Researcher: The target is a thioesterase superfamily protein from Pseudomonadota.

Target sequence: MRDVLKVGMGETLSFEVPREKTVPFLYPESAEFQAIPEVFATGYMIGLMEWCCVRSLAPALEDGEGSLGIAINVSHLAPTPPGARVVVEAKIIAIDGRKVSWHVVARDEVDLIGEGTIGRAVVRWSSFTQRLAEKAATIAARRATKPSGTD

Starting binder: DVLELISRIPDVELRRAAHDLVLSGRLLMYLARRYAELVARGEDAEETREALRKSYEEHLEKFREFLEAARRARERARQ

This is the structural model for those sequences.
């Protein structure tokens, strides 16, 4: 991780909400979510805020590095219909080794729709993918040891 | 949450100015907390102190803008 980020640095991102970022599309398997009107989903608003944070990190990332989310504390304050434009701002409020925190704000064309903080950690993909593969192997091994017809 | 209460303000200009005032205040508070943490740990806090100083100036500007928006909203309500 390059030492080029500063507390107070900002980034913005503008995005038009498509129908596919509304609540029924979060989990199509969920009858409960499919019953909710087509409104910009909180999970997708948080994802948009994280995308803005990822862009904020880009100048500091070395080859083989990226980031993963580690903390989210955000309120969704107003609904946004599909077709409306959302603007997100992210400002760095803390840098602690490989961990970065932002104050994040989202607005649609009418209202403030989201506010809070997001934390991400800069990671080396080689280490992360190795650990992820180890977990996948553990899961596969545990499934193989459960005989058919047990509980 | 004060942001939710402000969202109920019907006057668009006043609502936006009130949101800006609160948002700038929250940024100021986050930076002040970080500054205090760094000082308590004996770590270099100069970058955070400079960000805090700029945030304070921005917050004062938002306060002045809020007062003017409130004045104009009162005038509109009387017309």
């Amino acid at each position: 991780m390059r030492d080029v980020l500063k507390v107070g640095m900002g980034e913005t991102l503008s995005f038009e909400v498509p129908r596919e970022k509304t609540v029924p599309f979060l989990y199509p398997e969920s009858a409960e979510f499919q019953a909710i009107p087509e409104v910009f989903a909180t999970g997708y608003m948080i994802g948009l805020m994280e995308w803005c944070c990822v862009r904020s990190l880009a100048p500091a990332l070395e080859d083989g590095e990226g980031s993963l989310g580690i903390a989210i504390n955000v309120s969704h304050l107003a609904p946004t219909p599909p077709g409306a434009r959302v603007v997100v701002e992210a400002k760095i409020i803390a840098i602690d080794g490989r961990k970065v925190s932002w104050h994040v704000v989202a607005r649609d064309e009418v209202d403030l729709i989201g506010e809070g903080t997001i934390g991400r950690a800069v990671v080396r993909w080689s280490s992360f993918t190795q650990r992820l593969a180890e977990k996948a192997a553990t899961i596969a091994a545990r499934r193989a040891t459960k005989p058919s017809g047990t509980d | 949450d004060v942001l939710e209460l402000i969202s109920r303000i019907p006057d668009v200009e006043l609502r936006r100015a009130a949101h800006d005032l609160v948002l700038s205040g929250r940024l100021l508070m986050y930076l002040a907390r970080r500054y205090a943490e760094l000082v308590a740990r004996g770590e270099d806090a100069e970058e955070t102190r400079e960000a805090l100083r700029k945030s304070y100036e921005e917050h004062l500007e938002k306060f002045r803008e809020f007062l003017e928006a409130a004045r104009r909203a009162r005038e509109r309500a009387r017309q």

Modeller: Every structure and binding outcome here is computed, not measured.

Researcher: Is the binder mutation E47N predicted to be beneficial?

Modeller: No, it looks inconsequential, so the starting design remains the template. E47, in helix 3, forms a salt bridge with target K6 and a hydrogen bond to the backbone of target V7. Asparagine only rests against K6, so those bonds seem dispensable.

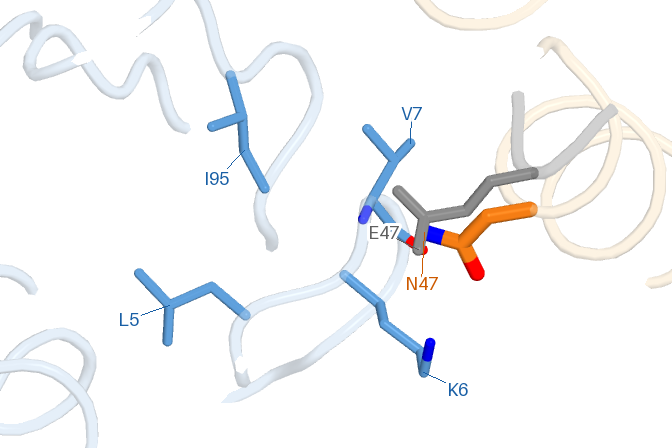
E47N near target K6 and V7, with the old side chain gray, the new one orange and target residues blue. Only one of the repeated predictions is pictured each time, with dashes for its possible hydrogen bonds; the text counts only contacts that most of the models share.

Researcher: What does R34Y do to predicted binding?

Modeller: It strengthens it, and this variant becomes the template. Like arginine, tyrosine at this helix 2 position touches target A94 and hydrogen-bonds to the I95 backbone, but it also reaches V7. Binder L31 gains contact with V7, while E47 loses it. An aromatic ring plausibly suits this largely nonpolar patch.

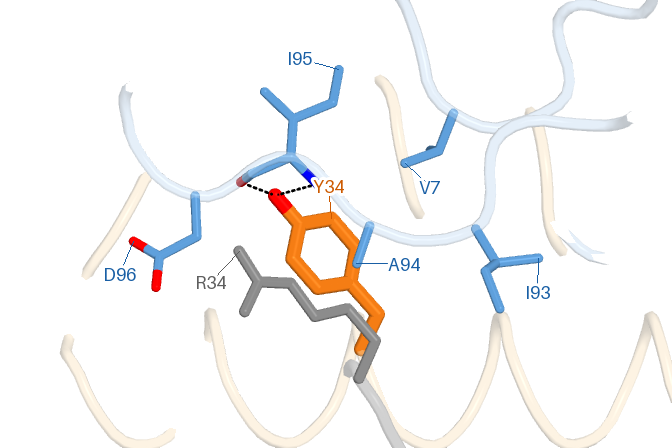
R34Y near target V7, A94 and I95.

Researcher: Does the T48F variant gain or lose modelled affinity?

Modeller: It loses affinity. Both side chains touch target V7 from helix 3, but with phenylalanine, binder A51 leaves V7 and E47 stops packing against target K6. The bulky ring may push the helix away, outweighing a new hydrogen bond from binder R16 to the target's V110 backbone.

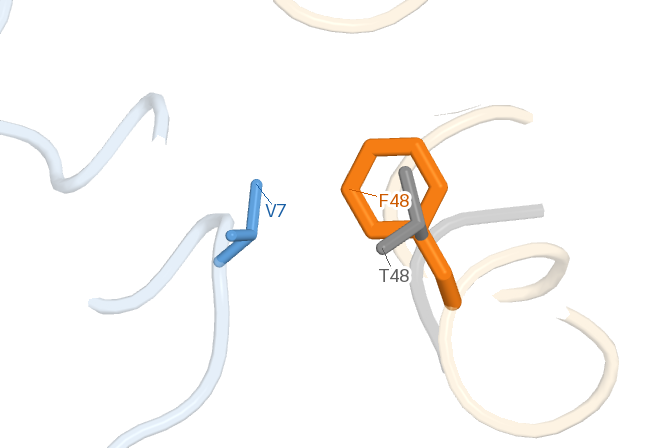
T48F beside target V7.

Researcher: Would L3D+D20N be expected to impair recognition?

Modeller: Yes, severely. L3, in helix 1, lies against target L77, L112 and E115, while D20, in helix 2, pairs with target R107. The variant cannot be placed reliably on the target. A carboxylate near leucines and a glutamate is probably unwelcome, as is losing a salt bridge, but the effects cannot be separated.

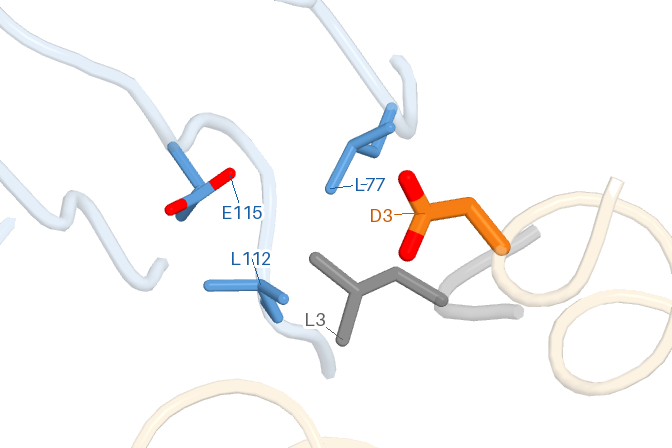
L3D near target L77, L112 and E115.

Researcher: Say we introduce R15W. Gain, loss or no real change in predicted binding?

Modeller: A large loss. R15, in helix 2, forms a salt bridge with target loop residue D111, and with tryptophan no dependable binding arrangement emerges. The lost charge, the added bulk or both could be responsible.

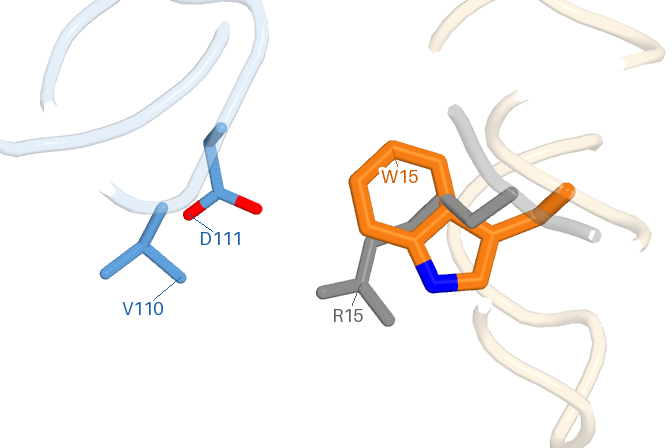
R15W near target V110 and D111.

Researcher: How does L27H alter modelled recognition?

Modeller: Recognition improves, and the template takes on H27. Leucine, in helix 2, touches the target's strand residues K91 and H103, while histidine keeps only K91. A compact polar ring may suit these polar neighbours, though the contacts alone do not explain the gain.

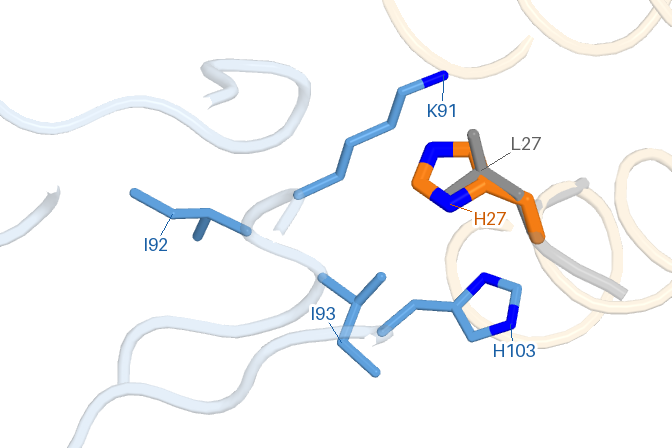
L27H near target K91, I93 and H103.

Researcher: Can H19Y be regarded as beneficial in the predictions?

Modeller: No, it is strongly detrimental. Histidine and tyrosine both lean on target L112 from helix 2, so the contacts offer no explanation. The longer ring may be hard to accommodate.

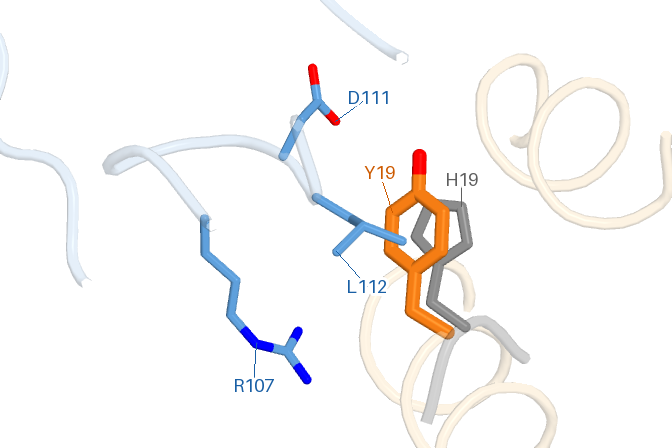
H19Y near target R107, D111 and L112.

Researcher: What is H19Q expected to do to binding?

Modeller: Nothing notable, so H19 stays. Glutamine keeps the L112 contact and hydrogen-bonds to target R107, and binder H27 gains a hydrogen bond to target H103. Meanwhile binder R15 loses its salt bridge with D111. These changes may cancel, but they suggest that losing that bridge is not the whole story of R15W.

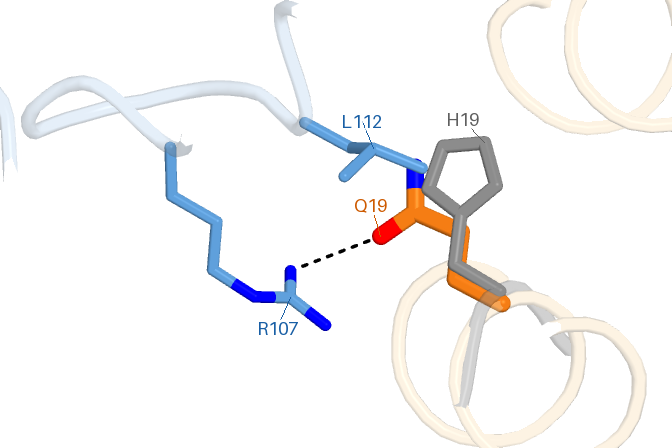
H19Q near target R107 and L112.

Researcher: Does the L3I variant gain or lose predicted affinity?

Modeller: It loses affinity. Isoleucine still meets target L77 and L112 but misses E115. Branching closer to the backbone probably fits this surface less well than leucine's shape does.

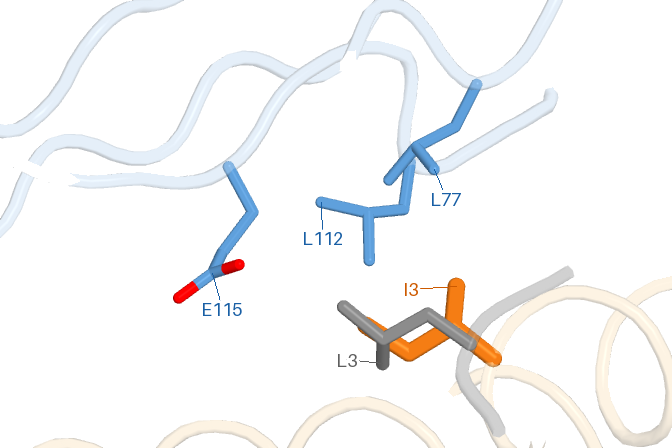
L3I near target L77, L112 and E115.

Researcher: H27F would impair modelled recognition. True?

Modeller: True, although phenylalanine touches more of the target, adding I93 and H103 to K91. Binder D1 also ends up near the like-charged target E115. Since histidine outperforms both leucine and phenylalanine, polarity may matter more here than extra packing.

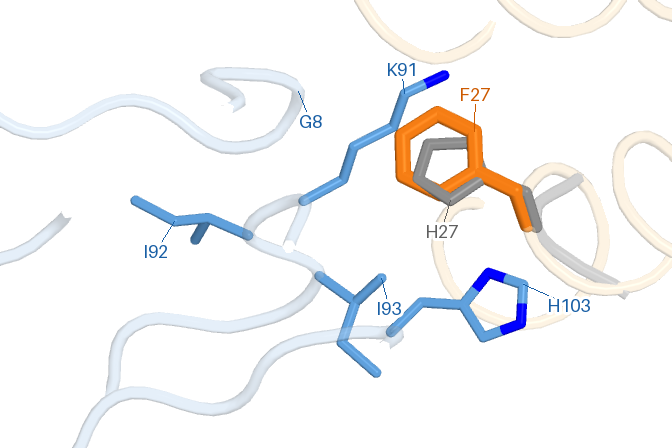
H27F near target K91, I93 and H103.

Researcher: Suppose we make L3V. Does predicted binding rise, fall or hold?

Modeller: It falls. Valine only grazes target L77 and L112 and no longer meets E115, so it is probably too short to replace leucine.

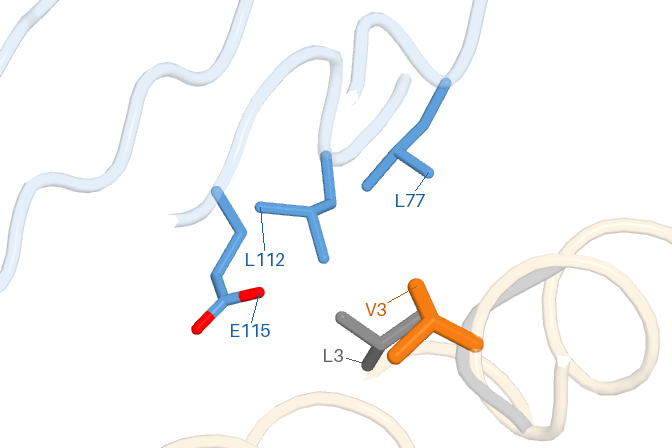
L3V near target L77, L112 and E115.

Researcher: How does L23I+Y34W alter recognition in the model?

Modeller: Recognition improves, and both mutations enter the template. In helix 2, I23 keeps leucine's contacts with target V105 and L112 but drops E115. W34 gives up V7 and the I95 backbone hydrogen bond, lying instead along target A94, I95 and D96. Binder R41 gains a salt bridge with D96, while L31 and T48 leave V7. The broad indole may cover that strand well, but neither mutation can be credited alone.

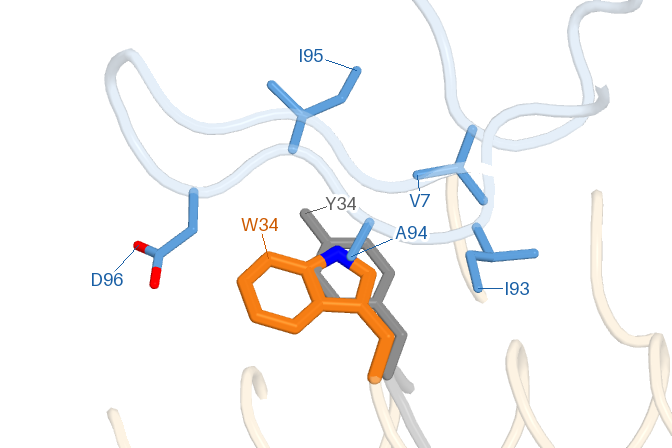
Y34W near target V7, A94, I95 and D96.

Researcher: Is D1L predicted to help engage the target?

Modeller: No, it is detrimental. D1, at the binder's N-terminus, only brushes target S75 and L77, and leucine makes no lasting contact. So faint a contact hardly explains the loss, though aspartate may also help stabilise the start of helix 1.

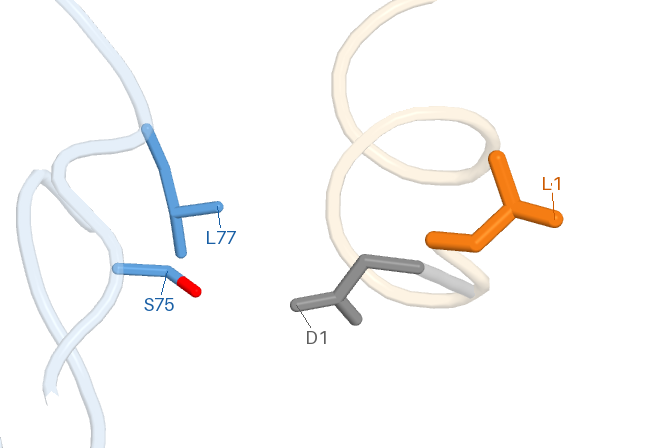
D1L near target S75 and L77.

Researcher: What does L3V do to predicted binding on the current template?

Modeller: It weakens it again. Valine now rests against target L77 but loses L112 and E115, which again suggests insufficient reach.

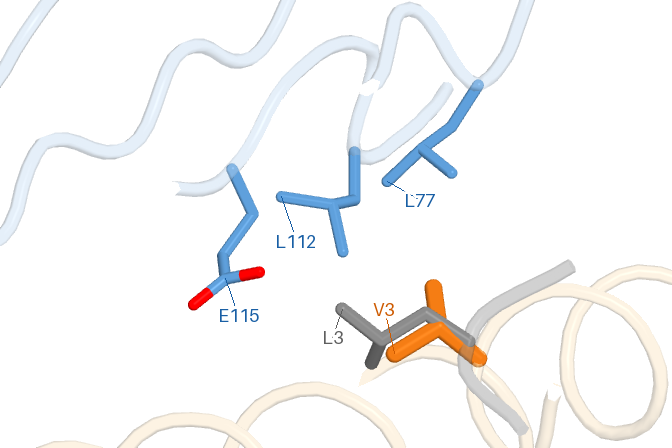
L3V beside target L77, L112 and E115.

Researcher: Does the R41E variant gain or lose computed affinity?

Modeller: Neither, and R41 stays. Glutamate at this helix 2 position loses the salt bridge with target D96 and finds no stable replacement. That bridge apparently contributes little, making it a doubtful explanation for the gain with L23I+Y34W.

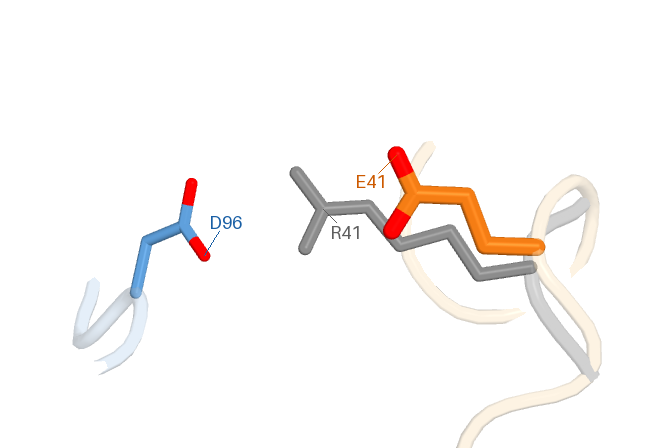
R41E near target D96.

Researcher: Would L52I be expected to impair recognition?

Modeller: No, recognition holds steady, and the template keeps leucine. Neither side chain at this helix 3 position makes sustained contact with the target, so a conservative swap probably has little to disturb.

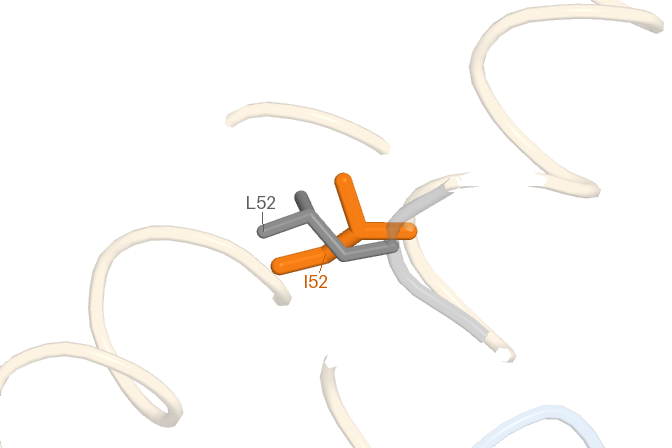
L52I, with no target residue close enough to be drawn.

Researcher: Say we put E47N into the current template. Gain, loss or no real change in predicted binding?

Modeller: A gain, and N47 is carried forward. Asparagine stays against target K6 but gives up the salt bridge, which does not explain the improvement. The same mutation was neutral in the starting design, where it also removed contacts with V7 that this template already lacks. Its value seems to depend on the surrounding residues.

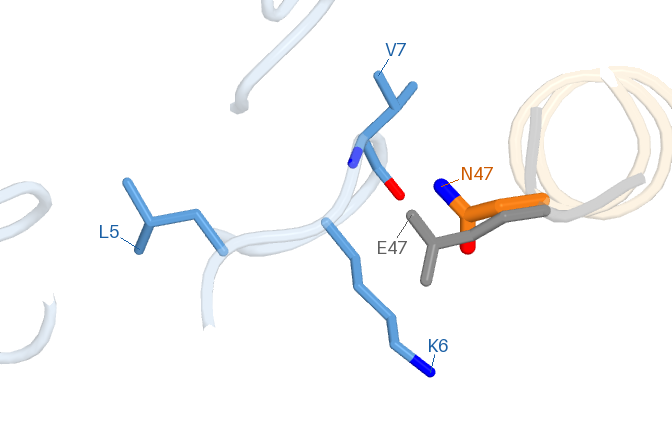
E47N near target L5, K6 and V7.

Researcher: Which design is best overall?

Modeller: That last variant, L23I+L27H+R34W+E47N relative to the start. It is predicted to bind far better than the starting design, with a confidently modelled interface.

Final binder: DVLELISRIPDVELRRAAHDLVISGRHLMYLARWYAELVARGEDAENTREALRKSYEEHLEKFREFLEAARRARERARQ

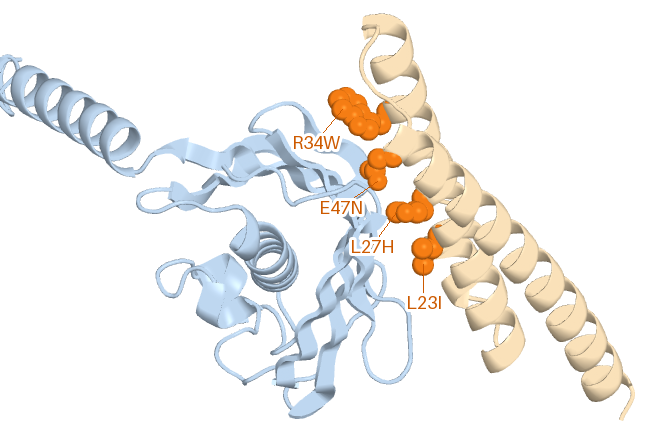
The final complex, with the target pale blue, the binder pale orange and side chains that differ from the start as orange spheres.

Researcher: What does this target want from a binder?

Modeller: The predictions favor a helix laid across the target's strands, combining nonpolar packing with well-placed polar groups. Binder L3 and I23 cover the patch formed by target L77, V105 and L112, and at position 3 leucine is preferred to isoleucine or valine. Binder Y30 and L31, never varied, sit on target I93. Position 34 favors an aromatic ring beside target A94 and I95, with tryptophan adopted together with I23.

Binder position 27 favors histidine, which in the final model touches target K91 and hydrogen-bonds to H103. Position 19 accepts histidine or glutamine against target L112. Binder R15, D20 and R26 pair with target D111, R107 and E115 respectively and are reasonable to keep, though their individual worth is uncertain. The bridges to target D96 and K6 look dispensable, and position 47 favors asparagine in the final setting.

The predictions argue against tryptophan at binder position 15, tyrosine at 19, phenylalanine at 27 or 48, leucine at 1, and the combination L3D+D20N. On this surface, a side chain's fit appears to matter more than how much of the target it touches.